Engineer: The target is a nuclease from Hyellaceae.

Target sequence: MNNPDQKLIEQLELATKDLLWLSETEYPMQVVYWQDENNFTQETLLQQHNYSPDTKITTKEFAAFFTAATKQETWHNEAEQAQVKKYQALVNLMTENLTNIKVYLLGEIEIVAYILGTTQHKAIAGVTTQIVAT

Starting binder: SPEEEFQRRRAIARFQIRQLGAMKLAVRRSPLADSPEGKAILAELDAAIDEIMDPLEEDALEVYGDGKDVARSLYQ

In silico complex, binder last:
């Protein structure tokens, strides 16, 4: 494998396996990777999902996006406790391996979320999910 | 046990909330979305969600001593 970030991609895939983002729907967390950050733009994300170029893009702080997902609560059942631990591990992995992590929210009501940072090899890596917030 | 009963009701609530959310999405995708009729339907669906969530938060307070964030824990 010629990708210098291959180990990171495999770590992200393991960390996101069976991990669901809970909104008014449930959707998997999925790994994304662009080998050259110079080819990344917000317009590229819109095109990839067939959004119009006028689609609203909102940004959010990385820690704020994951606040609820990483918080253990006393009323969590065993499955929820496990999800929180997986999200904590994912956030730690991303923080340790990526710089300048940003959250991009594409659209309204039916939202595609991208959580992206820069690797030490100048690639863009992170995770994506879908959110329904009516 | 009270904890087991709470978890059972919470699982049912999650299912019900997903169904109500699907109904809200259908209204928002329809021509009714911006009409007074569509807004009234969305308000009724929101009220139905609250009727599910409010008792669950009260029960969590009784069982666990904290329940203020139970509604948020059904979505992230």
């Amino acid at each position: 494998m010629n990708n210098p970030d291959q180990k990171l991609i495999e770590q992200l895939e393991l960390a996101t396996k069976d991990l669901l983002w809970l909104s008014e729907t449930e959707y998997p967390m999925q790994v994304v990777y662009w080998q050259d950050e110079n080819n990344f733009t917000q317009e590229t994300l819109l095109q990839q999902h067939n959004y119009s170029p006028d689609t609203k893009i909102t940004t959010k702080e990385f820690a704020a996006f994951f606040t609820a997902a990483t918080k253990q609560e006393t009323w969590h059942n065993e499955a929820e406790q496990a999800q929180v631990k997986k999200y904590q591990a994912l956030v730690n992995l991303m923080t340790e391996n990526l710089t300048n992590i940003k959250v991009y929210l594409l659209g309204e009501i039916e939202i595609v979320a991208y959580i992206l940072g820069t690797t030490q090899h100048k690639a863009i890596a992170g995770v994506t999910t879908q959110i329904v917030a009516t | 046990s009270p904890e087991e009963e709470f978890q059972r009701r919470r699982a049912i609530a999650r299912f019900q909330i997903r169904q109500l959310g699907a109904m809200k999405l259908a209204v928002r995708r329809s021509p009714l979305a911006d009409s007074p009729e569509g807004k009234a339907i969305l308000a009724e669906l929101d009220a139905a969600i609250d009727e599910i969530m409010d008792p669950l938060e009260e029960d969590a307070l009784e069982v666990y001593g904290d329940g203020k964030d139970v509604a948020r824990s059904l979505y992230q």

Analyst: All structures and binding effects discussed here are computed predictions, not measurements.

Engineer: Binder L25, in the first helix, rests against the target's E110, V132 and T134. How does L25H affect affinity?

Analyst: Predicted affinity decreases, and the variant has no reliable docked position. A polar imidazole probably suits the patch around V132 less well than leucine's hydrocarbon. The starting design remains the current lead.

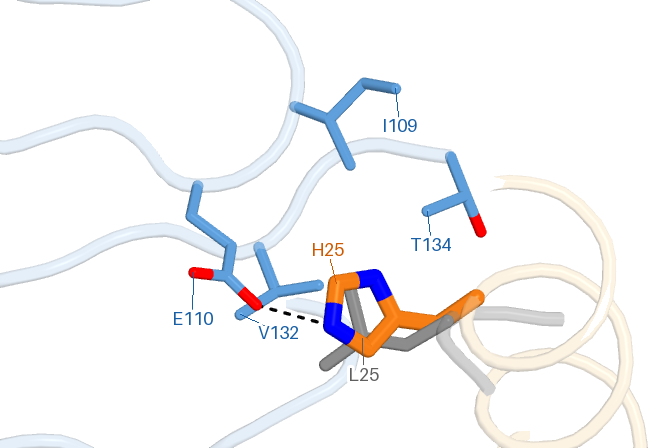
L25H beside target I109, E110, V132 and T134, with the old side chain gray, the new one orange and target residues blue. Throughout, dashed lines are the polar contacts of just the one model drawn; a bond that most other predictions lack is treated as absent in the text.

Engineer: Binder R29 forms a salt bridge with target E110. Is R29K a weaker or stronger partner?

Analyst: Neither, by prediction. Lysine keeps the bridge and lies against E110, so either positive group seems adequate. R29 stays.

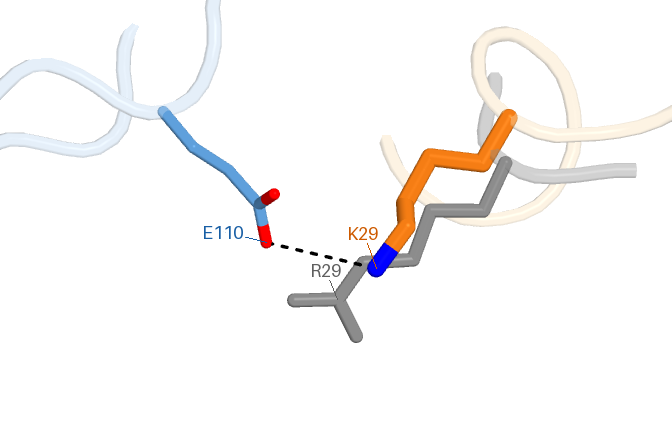
R29K with target E110.

Engineer: Y64, in the binder's second helix, leans on target T74 and W75. Would Y64E bind any differently?

Analyst: Yes, more weakly in the model, with no dependable placement. Glutamate removes an aromatic surface and brings negative charge toward target E73; either could hurt. Y64 stays.

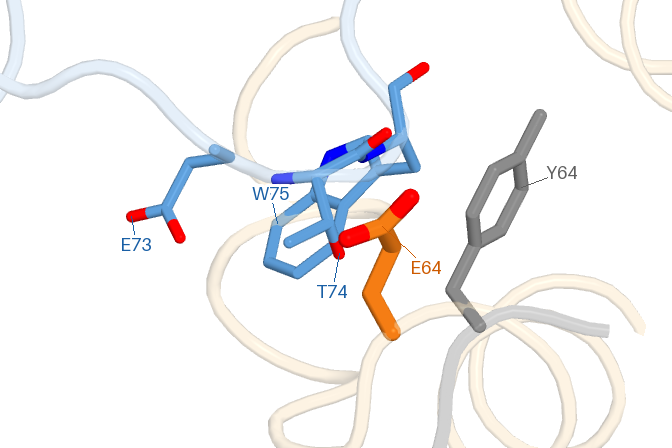
Y64E, overlaid on the lead's pose, with target E73, T74 and W75.

Engineer: R72, in the binder's terminal loop, has no lasting contact with the target. Does R72M weaken or strengthen the association?

Analyst: It is predicted to strengthen it, and this variant becomes the current lead. Methionine makes no lasting contact either. Binder Y75 gains a backbone hydrogen bond to target E24 and leaves target S23, while binder S73 loses its hydrogen bond to target W75. The loop may settle differently, but the contacts give no clear explanation.

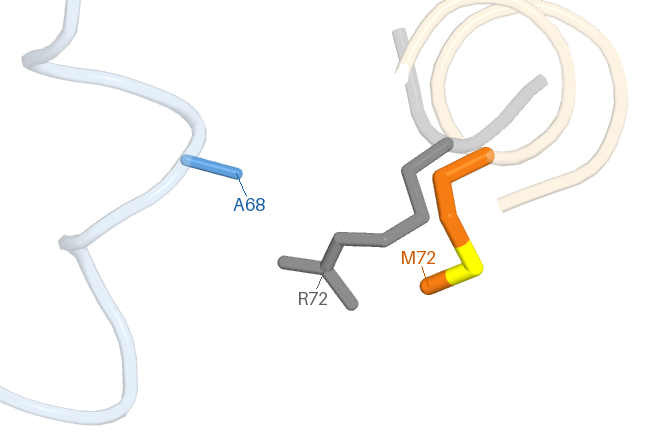
R72M near target A68.

Engineer: Binder Y75 now lies against target E24 and hydrogen-bonds to it, including backbone to backbone. What is the effect of Y75E?

Analyst: Computed affinity falls, and the binder's placement becomes uncertain. Losing the ring and putting an acid beside E24 are both plausible causes. Tyrosine is kept.

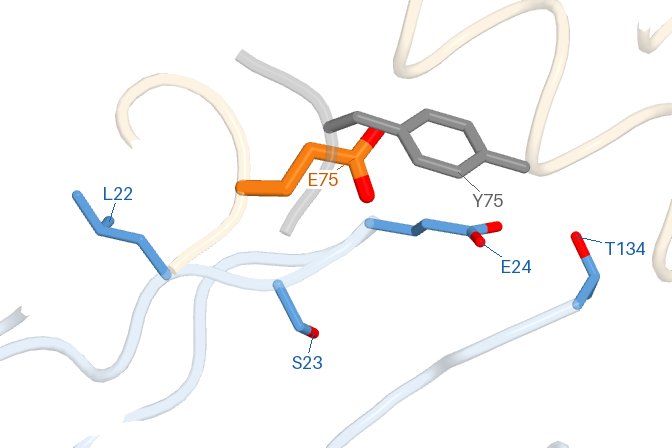
Y75E, overlaid on the lead's pose, with target L22, S23, E24 and T134.

Engineer: G21, in the binder's first helix, only grazes target E24. Is G21F a weaker or stronger partner?

Analyst: Much stronger, the prediction says, and it joins R72M in the current lead. The ring covers E24, and binder R18 gains a hydrogen bond to that residue's backbone. In the binder's loop, L74 meets target S23, Y75 moves from target E24 to W21, and D69 is no longer close to the like charge of target E73. Phenylalanine probably fills an empty space and helps reseat the loop; replacing glycine may also steady the helix.

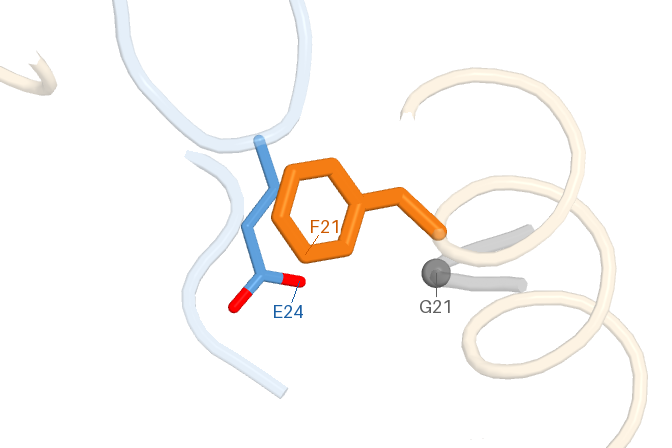
G21F with target E24.

Engineer: R14, in the same helix, forms a salt bridge with target E80. Would R14K bind any differently?

Analyst: Essentially no differently, as modelled. The bridge survives, though binder R18 loses a hydrogen bond to the backbone of target S23. Charge seems to be what counts at position 14. The current lead stands.

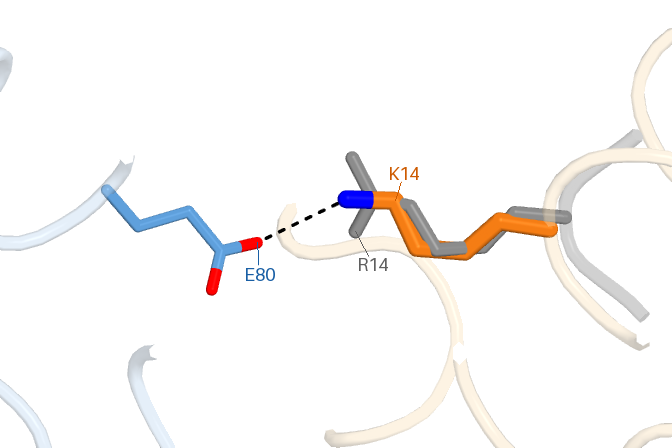
R14K with target E80.

Engineer: Binder loop residue G67 just brushes target W75. Does G67A weaken or strengthen the association?

Analyst: It is expected to do neither. Alanine finds no regular contact, and its methyl group seems merely tolerated. Glycine stays.

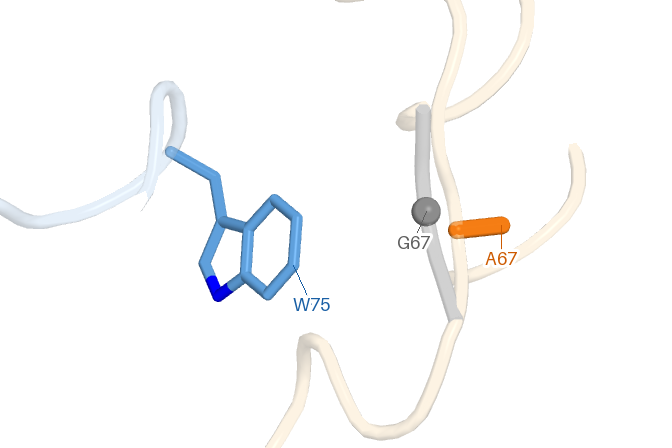
G67A near target W75.

Engineer: S73, in that loop, makes only glancing contact with target W75, H76 and E80. How does S73N affect affinity?

Analyst: Predicted affinity increases. Asparagine sits against W75 and hydrogen-bonds to H76 and E80, although binder R18 lets go of the target's S23 backbone. The longer amide likely reaches partners that serine cannot hold. The current lead now includes S73N.

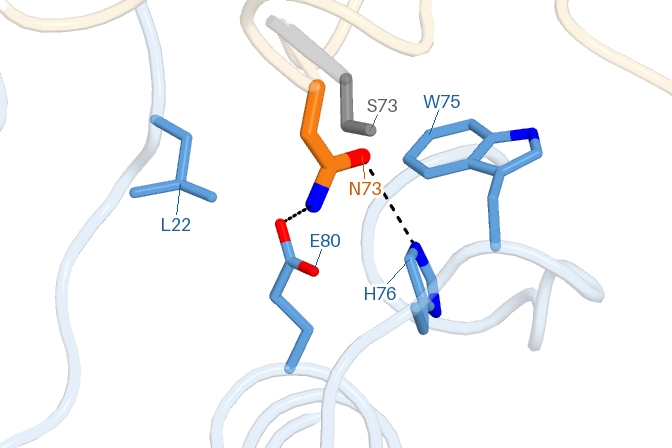
S73N with target L22, W75, H76 and E80.

Engineer: Binder Y75 now nestles among target W21, L22, A68, A69 and Y87, hydrogen-bonding to Q83 and, through its backbone, to L22. Is Y75R a weaker or stronger partner?

Analyst: Weaker, according to the model. Arginine only skims W21. Binder N73 loses its bond to target E80, while binder R18 regains the S23 backbone. This largely nonpolar pocket is probably a poor home for a charge. Y75 stays.

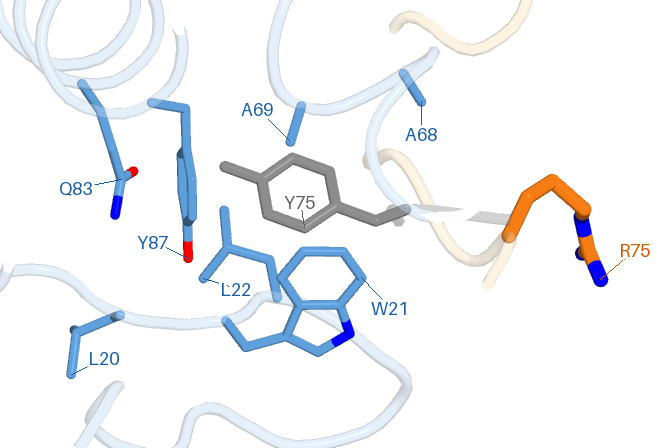
Y75R with target W21, L22, A68, A69, Q83 and Y87.

Engineer: Binder G67 has no persistent target contact in the current lead. Would G67L bind any differently?

Analyst: Yes, it is predicted to bind more weakly, so it is dropped. Leucine finds no partner either. Binder N73 loses its bond to target H76, and binder R18 picks up the target's S23 backbone. Since alanine is tolerated, the extra bulk may disturb the loop, but the contacts do not settle the cause.

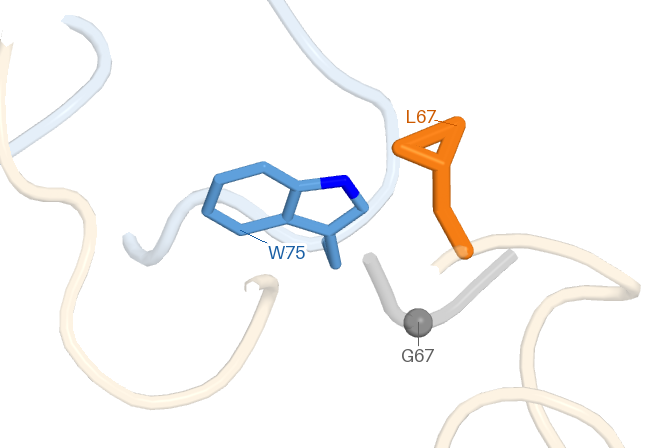
G67L near target W75.

Engineer: Binder N73 rests on target W75 and hydrogen-bonds to H76 and E80. Does N73T weaken or strengthen the association?

Analyst: It weakens the modelled association. Threonine makes only faint contact with target L22, W75 and H76, and binder R18's renewed bond to the S23 backbone does not compensate. Like serine, it seems too short to do the amide's job. N73 is retained.

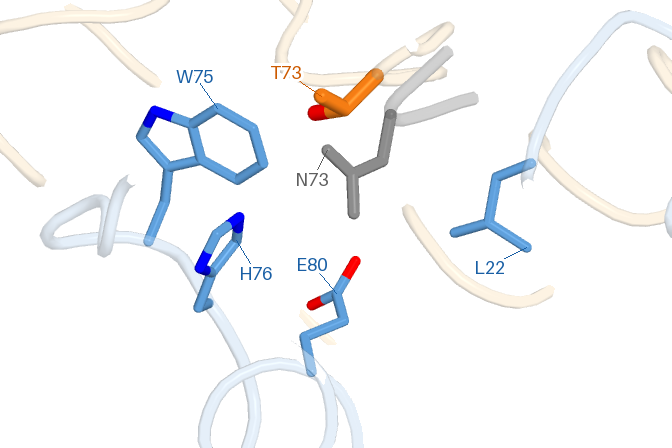
N73T with target L22, W75, H76 and E80.

Engineer: R28, in the binder's first helix, lies across target I109 and T134. What does R28Y do to affinity?

Analyst: There is no discernible predicted effect, so R28 stays. Tyrosine covers the same residues, suggesting that surface matters more than charge here. Binder N73 also loses its bond to target H76, so that loss alone is unlikely to explain G67L.

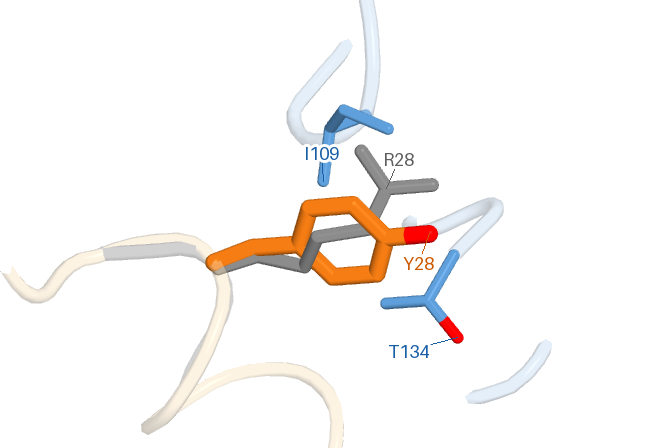
R28Y with target I109 and T134.

Engineer: Q7, early in that helix, hydrogen-bonds to the backbone of target W75. Is Q7E a weaker or stronger partner?

Analyst: Apparently neither, in the calculation. Glutamate bonds to target N77 instead, which looks like an even trade. The current lead keeps Q7.

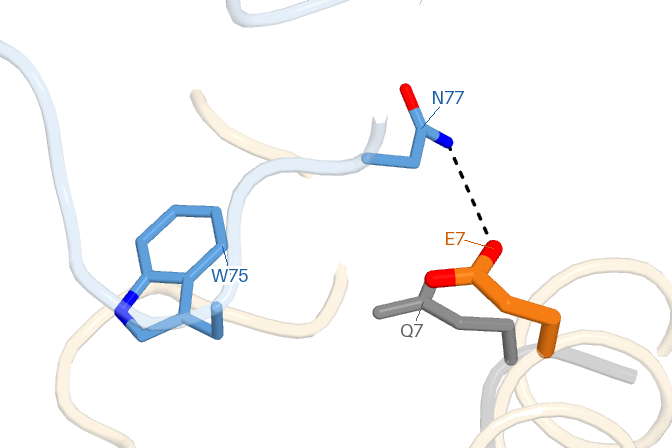
Q7E with target W75 and N77.

Engineer: Binder Y75 still occupies the pocket by target W21, reaching Y87 and Q83. Would Y75L bind any differently?

Analyst: Yes, weaker binding is predicted. Leucine keeps target W21, L22, A68 and A69, and the backbone bond to L22, but misses Y87 and Q83. Binder N73 also loses its bond to target E80. Being nonpolar seems insufficient without tyrosine's reach and hydroxyl, so Y75 remains.

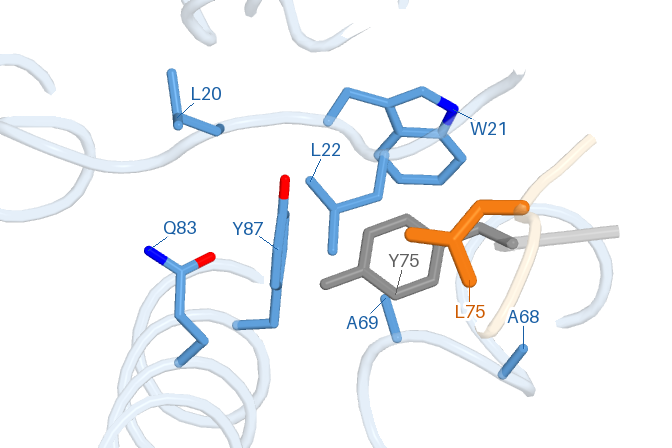
Y75L with target W21, L22, A68, A69, Q83 and Y87.

Engineer: Binder loop residue D66 sits near another acid, target E73. Does D66E weaken or strengthen the association?

Analyst: Neither, as computed. Glutamate hydrogen-bonds to target T74 and touches W75, but remains near E73, where repulsion may offset the gains. D66 stays.

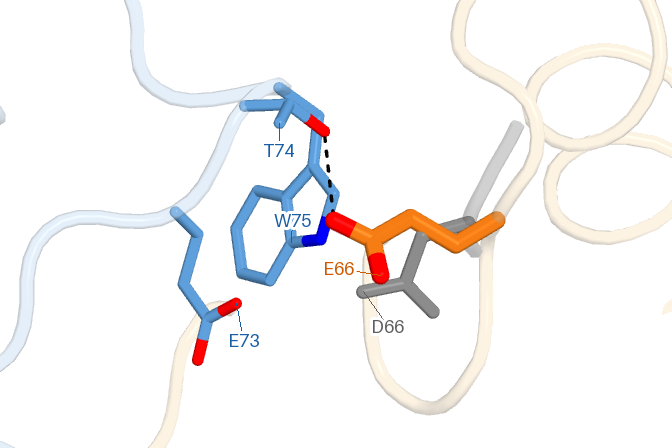
D66E with target E73, T74 and W75.

Engineer: Binder R29 still pairs with target E110. How does R29K affect affinity in the current lead?

Analyst: Predicted affinity is about the same. Lysine again lies against E110 and preserves the salt bridge, so the replacements elsewhere do not seem to alter this site's needs. It is not adopted.

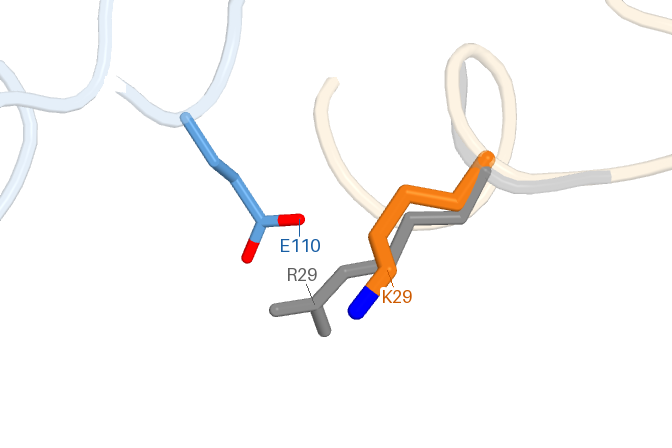
R29K in the current lead, with target E110.

Engineer: Which design is best overall?

Analyst: The G21F/R72M/S73N variant. Its predicted binding is far stronger than the starting design's, and its interface is modelled with confidence.

Final binder: SPEEEFQRRRAIARFQIRQLFAMKLAVRRSPLADSPEGKAILAELDAAIDEIMDPLEEDALEVYGDGKDVAMNLYQ

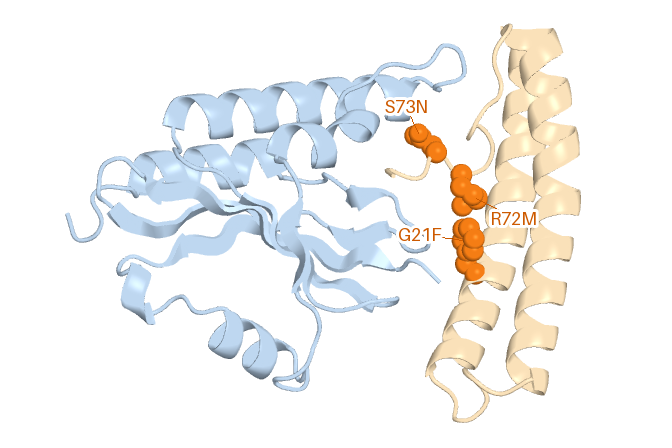
The whole final complex, with the target pale blue, the binder pale orange and the side chains at G21F/R72M/S73N as orange spheres.

Engineer: What does this target want from a binder?

Analyst: Along the binder's first helix, the predictions favor phenylalanine over glycine at 21, covering target E24, and leucine over histidine at 25, by target V132. Arginine and lysine serve equally at binder 14 and 29, opposite target E80 and E110. Binder R10 and R18 also form salt bridges, with target E80 and E26, though neither is varied here. Position 28 accepts arginine or tyrosine, and position 7 glutamine or glutamate.

Toward the binder's other end, the predictions favor tyrosine at 64 against target T74 and W75, and asparagine at 73 to reach target H76 and E80. Tyrosine at binder 75 supplies both a ring for the pocket around target W21 and a hydroxyl within reach of Q83. Methionine is preferred to arginine at 72, for unclear reasons.

The binder replacements to avoid, on these predictions, are glutamate at 64, leucine where a small residue suffices at 67, short hydroxyl side chains at 73, and glutamate, arginine or leucine at 75.